# Minibinder interface review: HTH LytTR-type domain-containing protein from Ignavibacteria

Target sequence: MTDLKRPEKAEILKHISDQIVSLNKYLFVKVDFSTVKVSIDEIKYIEGLKDYIKIYANEKFLITKSTIKHAESRLPVELFARVHKSYIISIDKIEYNHIFIRQKKIPIGMQFRDSFYEKINHLRL

Starting binder sequence: SDEMLIRYAKRLRANTDNGEARRALQQLIDMLESGEVTIREYYEILKEAGDPNYARLVRFLERLMNQ

Computed backbone of the complex, before any changes:
């Protein structure tokens, strides 16, 4: 076991944190025969469609072959919430006291309700 | 919990081909598994840094500590 002093730990941890922040900036999505770089900050929500998902970003969407479960595993857990078997939302893009994103009301499934409200609990006034 | 942060770091590492990022994440995993750092100490260090770029990560660590 290596006993590092606090200033040395802080420098190491800040470098590690820079890498984590950088990794959470973009998602690379296969669309047809191309790979598209998508800013994670631009993603508003993701909708599941059987064998495909629609990723809504920047007033448009991308369609890729994947599952909601797989998409959930690739998105930063601090920024996104699974709210329905067919929906993942960006927490920062909730517009009012319902889940409205791009003026669409997104349903909260019963089995996802508790985990969603726990995730946003720290945002309450 | 330390264990939840370790799982998160392993997931991030598995999902990137960036060598520098992979090495940084492995270092975090090693420090957590050895007890050289705890999630609370990591949280406190980043919070004390006061860098806005870490704000979301700081909040994430806070959530993990409360679980």
């Amino acid at each position: 076991m290596t006993d590092l002093k606090r200033p040395e730990k802080a420098e190491i941890l800040k470098h590690i944190s820079d890498q984590i922040v950088s990794l959470n900036k973009y998602l690379f999505v296969k669309v047809d025969f191309s790979t598209v770089k998508v800013s994670i900050d631009e993603i508003k929500y993701i909708e599941g469609l059987k064998d495909y998902i629609k990723i809504y970003a920047n007033e448009k969407f991308l369609i890729t072959k994947s599952t909601i479960k797989h998409a959930e595993s690739r998105l930063p857990v601090e920024l996104f919430a699974r709210v329905h078997k067919s929906y993942i939302i960006s927490i920062d893009k909730i517009e009012y006291n319902h889940i409205f994103i791009r003026q669409k009301k997104i349903p909260i499934g019963m089995q996802f309700r508790d985990s969603f409200y726990e995730k946003i609990n720290h945002l309450r006034l | 919990s330390d264990e939840m942060l370790i799982r998160y770091a392993k997931r991030l590492r598995a999902n990137t081909d960036n060598g520098e990022a992979r090495r940084a994440l492995q270092q975090l995993i090693d420090m957590l598994e050895s007890g050289e750092v705890t999630i609370r100490e990591y949280y406190e260090i980043l919070k004390e840094a006061g860098d806005p770029n870490y704000a979301r990560l700081v909040r994430f660590l806070e959530r993990l500590m409360n679980q």

Every structure and binding outcome described here was computed rather than measured.

## Helix 2 and its neighbours

The first mutant of the binder carried alanine in place of Leu28, valine in place of Glu36 and glutamine in place of Arg59. Its predicted binding strength seemed level with that of the start, which remained the working design. Ala28 still reached target Ile16, while Gln59 left target His122. Val36 lost the salt bridge to target Lys9 but kept a backbone hydrogen bond to it, suggesting that the acid was dispensable.

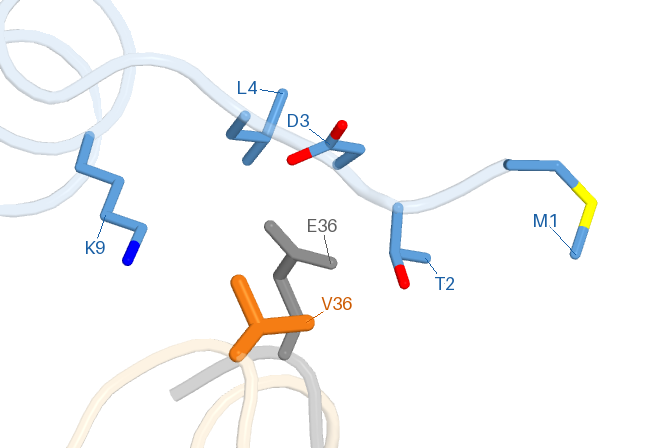
Valine in place of Glu36 near target Thr2, Leu4 and Lys9, with the old side chain gray, the new one orange and target residues blue. The close-ups each come from a single predicted structure, whose polar contacts are dashed; the discussion ignores those that don't recur across predictions.

Incorporating methionine in place of Thr16, valine in place of Ala21 and valine in place of Arg63 reduced predicted affinity. Met16 lost the contact with target Leu23, although Val21 kept its own, and Val63 lay against target Lys119 and His122. Binder Leu12 also left target Ile20, so the added bulk may have disturbed the fit nearby. The mutations were dropped.

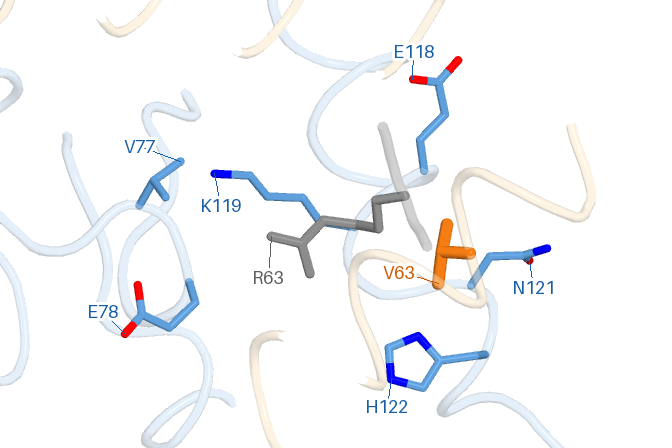
Valine in place of Arg63, with target Glu118, Lys119 and His122.

For the modelled complex, leucine in place of Tyr8, glutamine in place of Glu41 and leucine in place of Tyr42 made an affinity-reducing change. Lacking hydroxyls, the leucines lost the tyrosines' hydrogen bonds to target Asn24 and Ser17, and neutral Gln41 gave up the salt bridge to target Lys9. Any of these losses could have contributed, and the set was discarded.

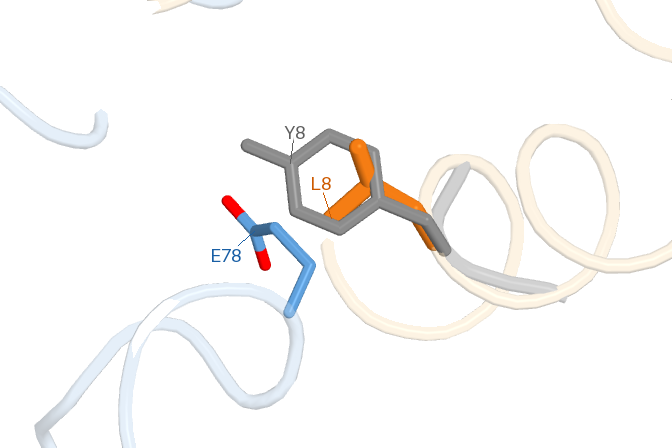
Leucine in place of Tyr8 near target Glu78, with the old binder overlaid on the new pose.

In the mutant with arginine in place of Ala24, lysine in place of Glu36 and asparagine in place of Leu46, the predicted interaction was preserved. Arg24 and Asn46 formed hydrogen bonds to target His15 and Ser17, respectively, while Lys36 retained only the backbone bond to target Lys9. Gains and losses may have cancelled, and the working design stayed unchanged.

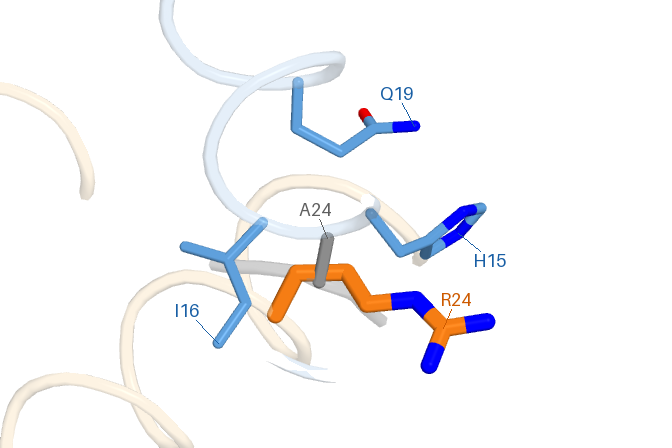
Arginine in place of Ala24, with target His15, Ile16 and Gln19.

For glutamine in place of Arg11 with serine in place of Ala21, the computed call was no difference. Arg11 had only grazed target Ser73 and Val77, so little was lost there. The small Ser21 stayed against target Leu23 and added a hydrogen bond to target Gln19, without evident benefit. Neither mutation was kept.

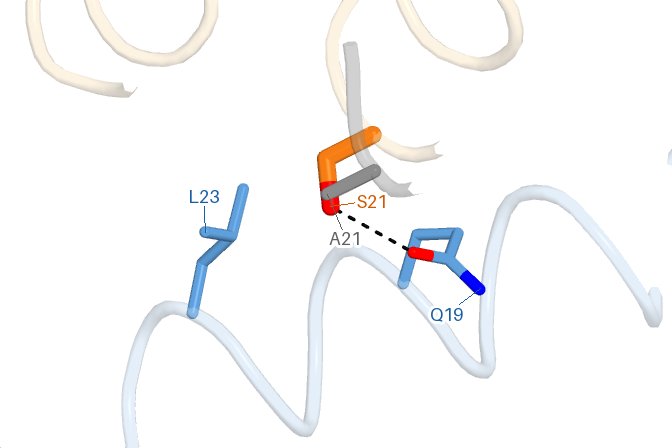
Serine in place of Ala21, with target Gln19 and Leu23.

With lysine in place of both Glu36 and Arg59, predicted binding strength seemed level with the working design, which was retained. Lys36 touched target Met1 and kept the backbone bond to target Lys9, while Lys59 lost contact with target His122. Tolerance of a reversed charge again suggested that the salt bridge at binder position 36 mattered little.

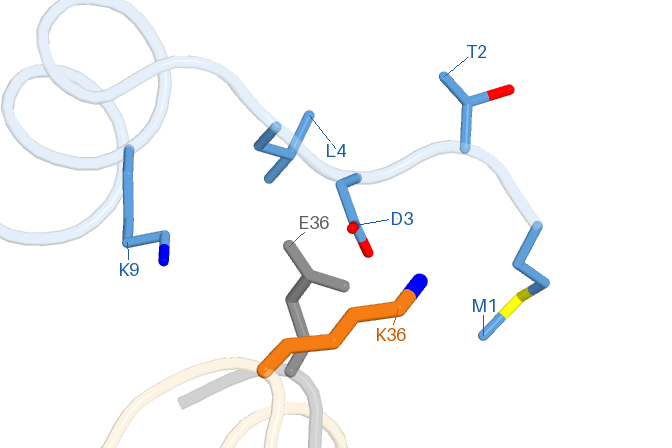
Lysine in place of Glu36, with target Met1, Leu4 and Lys9.

Incorporating arginine in place of Ala24, leucine in place of Met31 and arginine in place of Glu41 did not alter predicted affinity. Arg24 added packing against target His15, whereas Leu31 only brushed target Ile12. Arg41 lost the salt bridge to target Lys9 and sat near the like charge of target Arg6. The contacts did not clearly explain why this was tolerated, and nothing was carried forward.

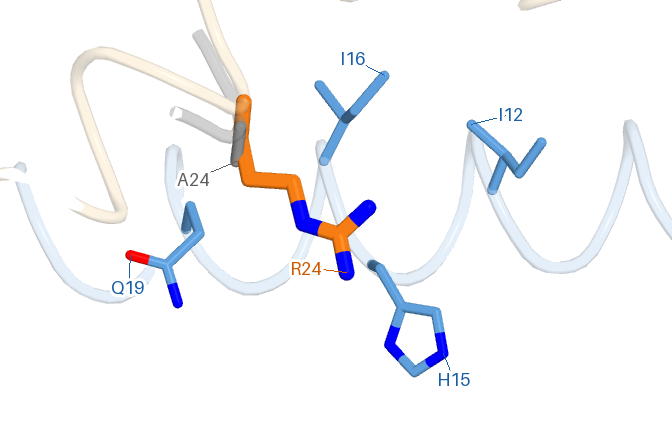
Arginine in place of Ala24, with target Ile12, His15, Ile16 and Gln19.

## The hydrophobic face and its charged edges

Alanine in place of Glu36, phenylalanine in place of Arg56 and tyrosine in place of Leu57 made an affinity-neutral change in the modelled complex. Phe56 stayed against target Leu79 but gave up salt bridges to target Asp41 and Asp92. Tyr57 covered target Ser17 and Ile20 as leucine had, suggesting room for a ring there. The mutant was not adopted.

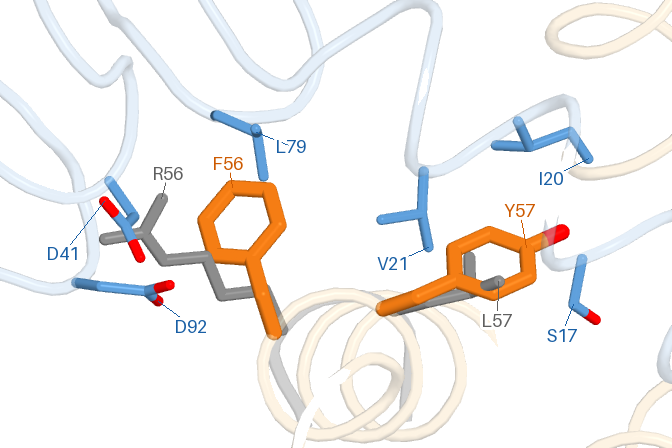
Phenylalanine in place of Arg56 and tyrosine in place of Leu57 near target Ser17, Ile20 and Leu79, with the old binder overlaid on the new pose.

In the mutant with lysine in place of both Leu25 and Glu48, the predicted interaction was greatly weakened, and the pair was rejected. No reliable pose emerged, so the new contacts were unknown. Leu25 had rested on target Ile20, where burying a charge would probably be costly. Glu48 had paired with target Arg6, which lysine could repel.

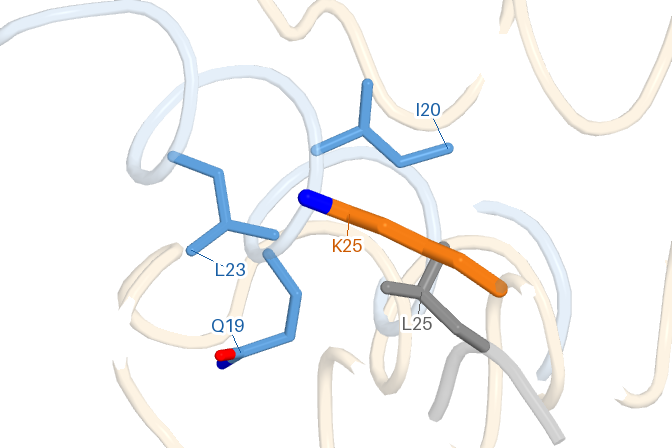
Lysine in place of Leu25 near target Gln19, Ile20 and Leu23, with the mutant overlaid on the earlier design's pose.

For phenylalanine in place of Leu28 with leucine in place of Glu48, the computed call was no difference. The larger Phe28 spread from target Ile16 onto target Leu13 and Ile20, while Leu48 lost the salt bridge to target Arg6. Either the wider packing offset that loss or neither mattered much. The working design stood.

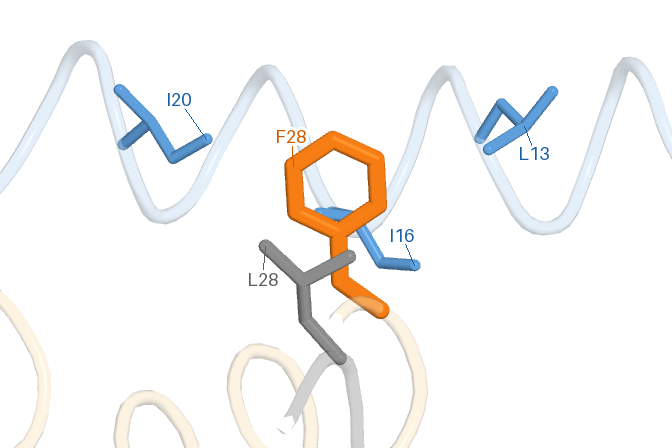
Phenylalanine in place of Leu28, with target Leu13, Ile16 and Ile20.

## Helix 4 and the outer contacts

With alanine in place of Met4, arginine in place of Ala55 and proline in place of Arg56, predicted binding strength seemed level with the working design. Binder positions 4 and 55 had no lasting target contact before or after. Pro56 still met target Leu79, and the salt bridges of Arg56 again appeared expendable. These mutations were set aside.

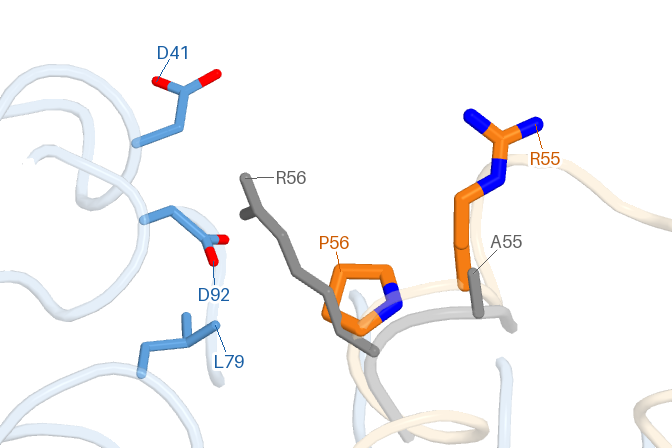
Proline in place of Arg56 and arginine in place of Ala55, with target Asp41, Leu79 and Asp92.

Incorporating asparagine in place of Ser34, aspartate in place of Glu41 and alanine in place of Glu48 left predicted affinity unaltered. Asn34 lost a faint contact with target Met1, the shorter Asp41 met target Leu4 instead of target Lys9, and Ala48 could not pair with target Arg6. Both salt bridges thus seemed minor, as is common near solvent. None of the mutations was kept.

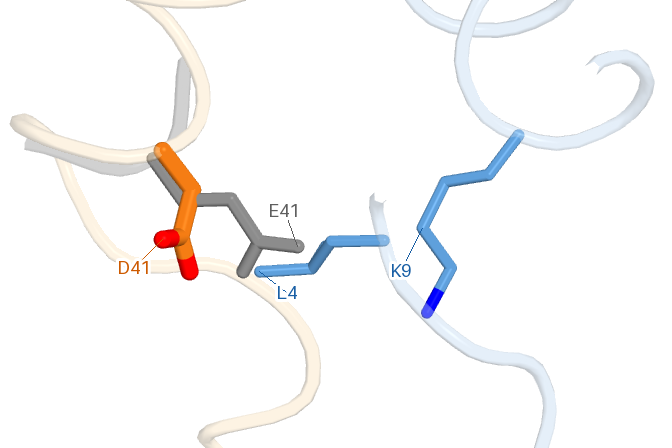
Aspartate in place of Glu41, with target Leu4 and Lys9.

For the modelled complex, arginine in place of Ala55, glycine in place of Arg56 and tyrosine in place of Phe60 made an affinity-enhancing change, and this mutant became the working design. Arg55 took over the salt bridge to target Asp92, Gly56 only skimmed target Glu78 and Leu79, and Tyr60 kept the ring packing on target Val77 and Glu78. Binder Leu57 also reached target Glu78. Arg55 had made no steady contact beside proline, so glycine may have let the helix settle differently, but no mutation could be credited alone.

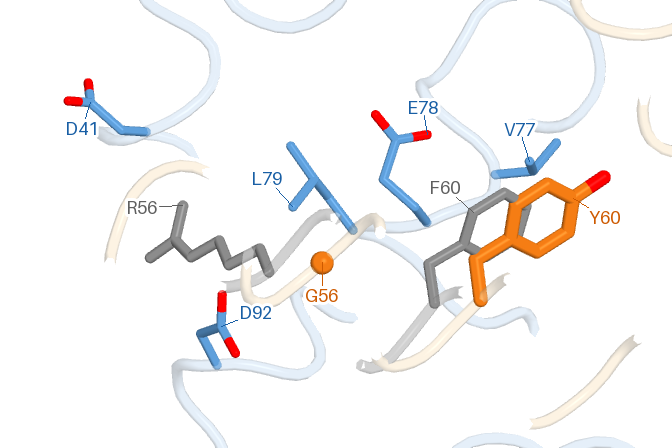
Glycine in place of Arg56 and tyrosine in place of Phe60, with target Val77, Glu78, Leu79 and Asp92.

In the mutant with histidine in place of Glu36 and tyrosine in place of Arg63, the predicted interaction was strengthened, and both mutations joined the working design. His36 packed against target Met1 instead of target Thr2 and Leu4, keeping the backbone bond to target Lys9. Tyr63 lay against target Glu118 and Lys119 as arginine had, without putting a positive charge beside that lysine. Relief of repulsion was a plausible cause, though the two mutations were not tested separately.

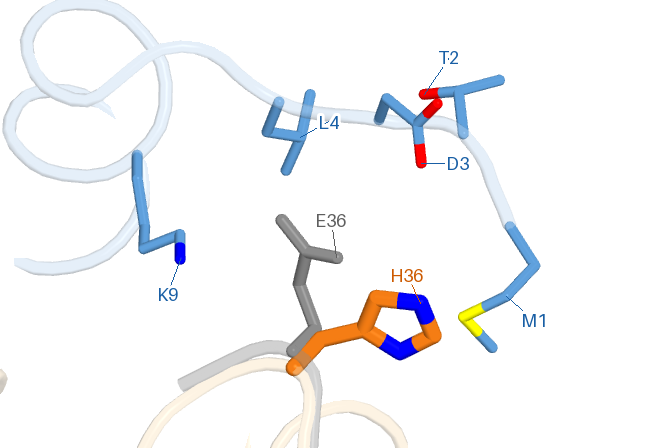
Histidine in place of Glu36, with target Met1, Thr2, Leu4 and Lys9.

## Contacts around target Ile20 and Glu78

For phenylalanine in place of Leu12, valine in place of Leu28 and aspartate in place of Glu41, the computed call was far worse. Phe12 extended from target Ile20 to target Leu23 and Asn24, while Val28 still met target Ile16 and Asp41 paired with target Lys9. Binder Tyr8 and Arg11 lost hydrogen bonds to target Asn24 and Ser73, so the bulky ring may have displaced helix 1. The set was rejected.

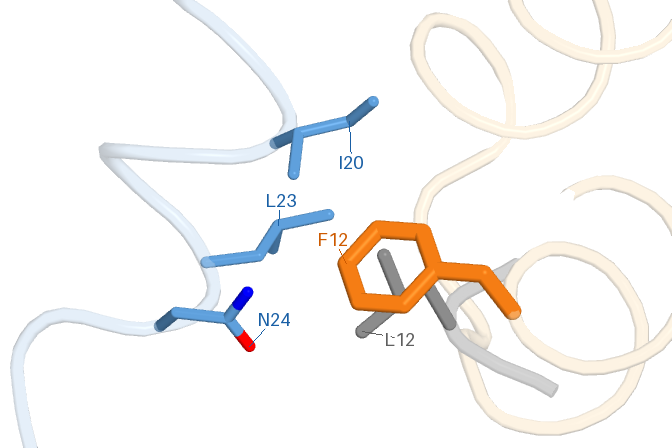
Phenylalanine in place of Leu12, with target Ile20, Leu23 and Asn24.

With tryptophan in place of Gln27 and alanine in place of Leu46, predicted binding strength seemed far lower than for the working design, which was retained. Trp27 kept the contacts with target Ile12 and Ile16 and added target Leu4, but Ala46 no longer reached target Ser17. Binder Tyr8 and Arg11 again lost contacts, suggesting a shift that spread well beyond the mutations.

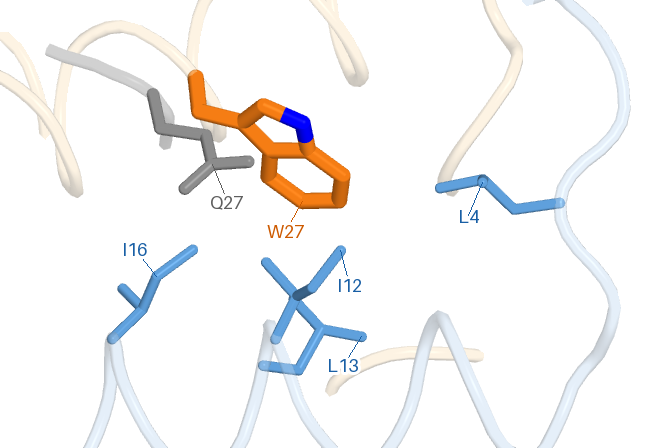
Tryptophan in place of Gln27, with target Leu4, Ile12, Leu13 and Ile16.

Incorporating tyrosine in place of Gly56 and phenylalanine in place of Tyr63 sharply reduced predicted affinity, and both were dropped. Tyr56 packed against target Leu79 and hydrogen-bonded to target Asp92, while Phe63 exchanged target Glu118 for target His122. These local contacts did not explain the fall. Distant losses may have mattered, including the hydrogen bonds from binder Tyr8 to target Asn24 and from binder Glu20 to target His15.

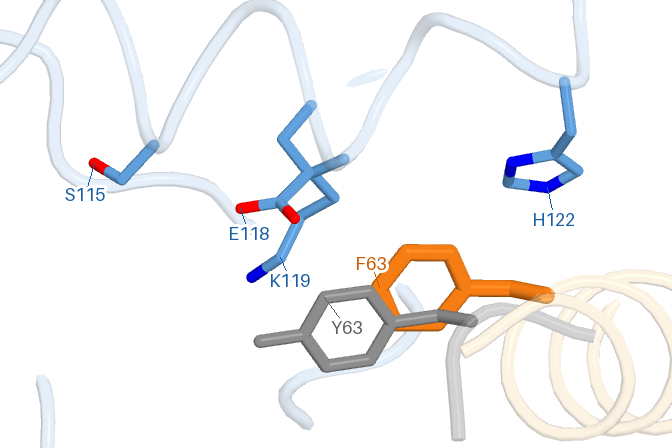
Phenylalanine in place of Tyr63, with target Glu118, Lys119 and His122.

Aspartate in place of Glu41, lysine in place of Leu57 and aspartate in place of Arg59 made a strongly affinity-reducing change in the prediction, and the mutant was discarded. It could not be placed reliably on the target. Lys57 put a charge where leucine had covered target Ile20. Arg59 had bonded to the backbone of target Glu78 and paired with target Asp92, which aspartate would probably repel.

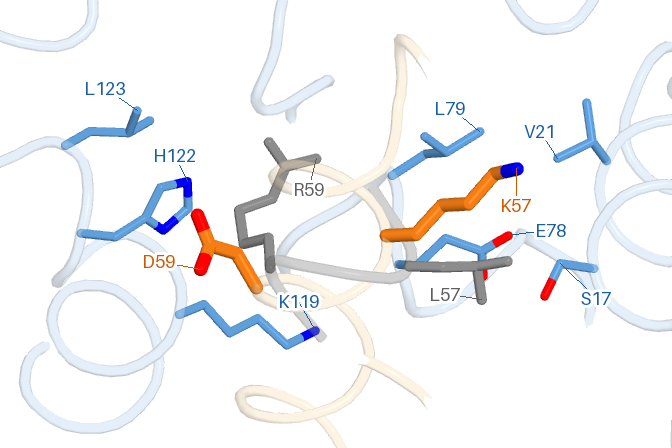
Aspartate in place of Arg59 and lysine in place of Leu57 near target Ser17, Glu78 and His122, with the mutant overlaid on the earlier design's pose.

## The whole interface

The best design carried His36, Arg55, Gly56, Tyr60 and Tyr63. It was predicted to bind far better than the start, with a confidently modelled interface.

Final binder sequence: SDEMLIRYAKRLRANTDNGEARRALQQLIDMLESGHVTIREYYEILKEAGDPNYRGLVRYLEYLMNQ

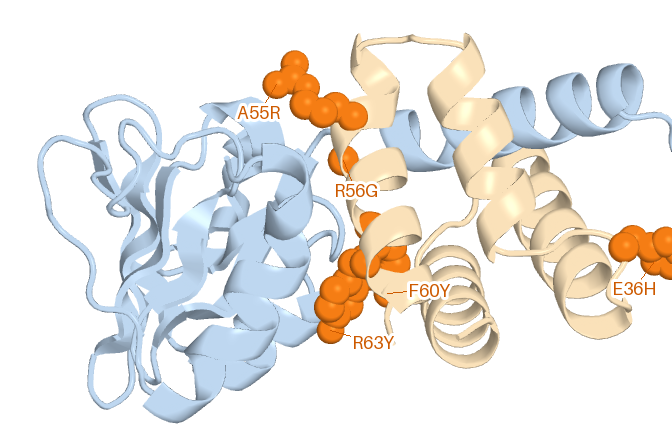
The final complex, with the target pale blue, the binder pale orange and side chains that differ from the start as orange spheres.

The predictions favored nonpolar cover for target Ile20 from binder Leu12, Leu25 and Leu57, with binder Tyr42, Leu46 and Tyr54 gathered around target Ser17. They also favored a hydrogen-bonding ring at binder position 8. Its bond to target Asn24 disappeared in several weaker mutants, though also in a neutral one. On binder helix 4, the preferred combination was arginines at 55 and 59 facing target Asp92, glycine at 56, and tyrosines at 60 and 63 against target Val77 and Lys119, respectively.

Binder position 36 accepted varied side chains while its backbone held target Lys9, and the salt bridges from binder positions 41 and 48 appeared optional. The predictions argued against lysine at binder positions 25 or 57, an acid at 59, alanine at 46, and large rings at 12 or 27. They also disfavored tyrosine at 56 with phenylalanine at 63, although a ring at 56 had been tolerated earlier. Each of these cautions came from mutations made in combination, so none was established for a single residue.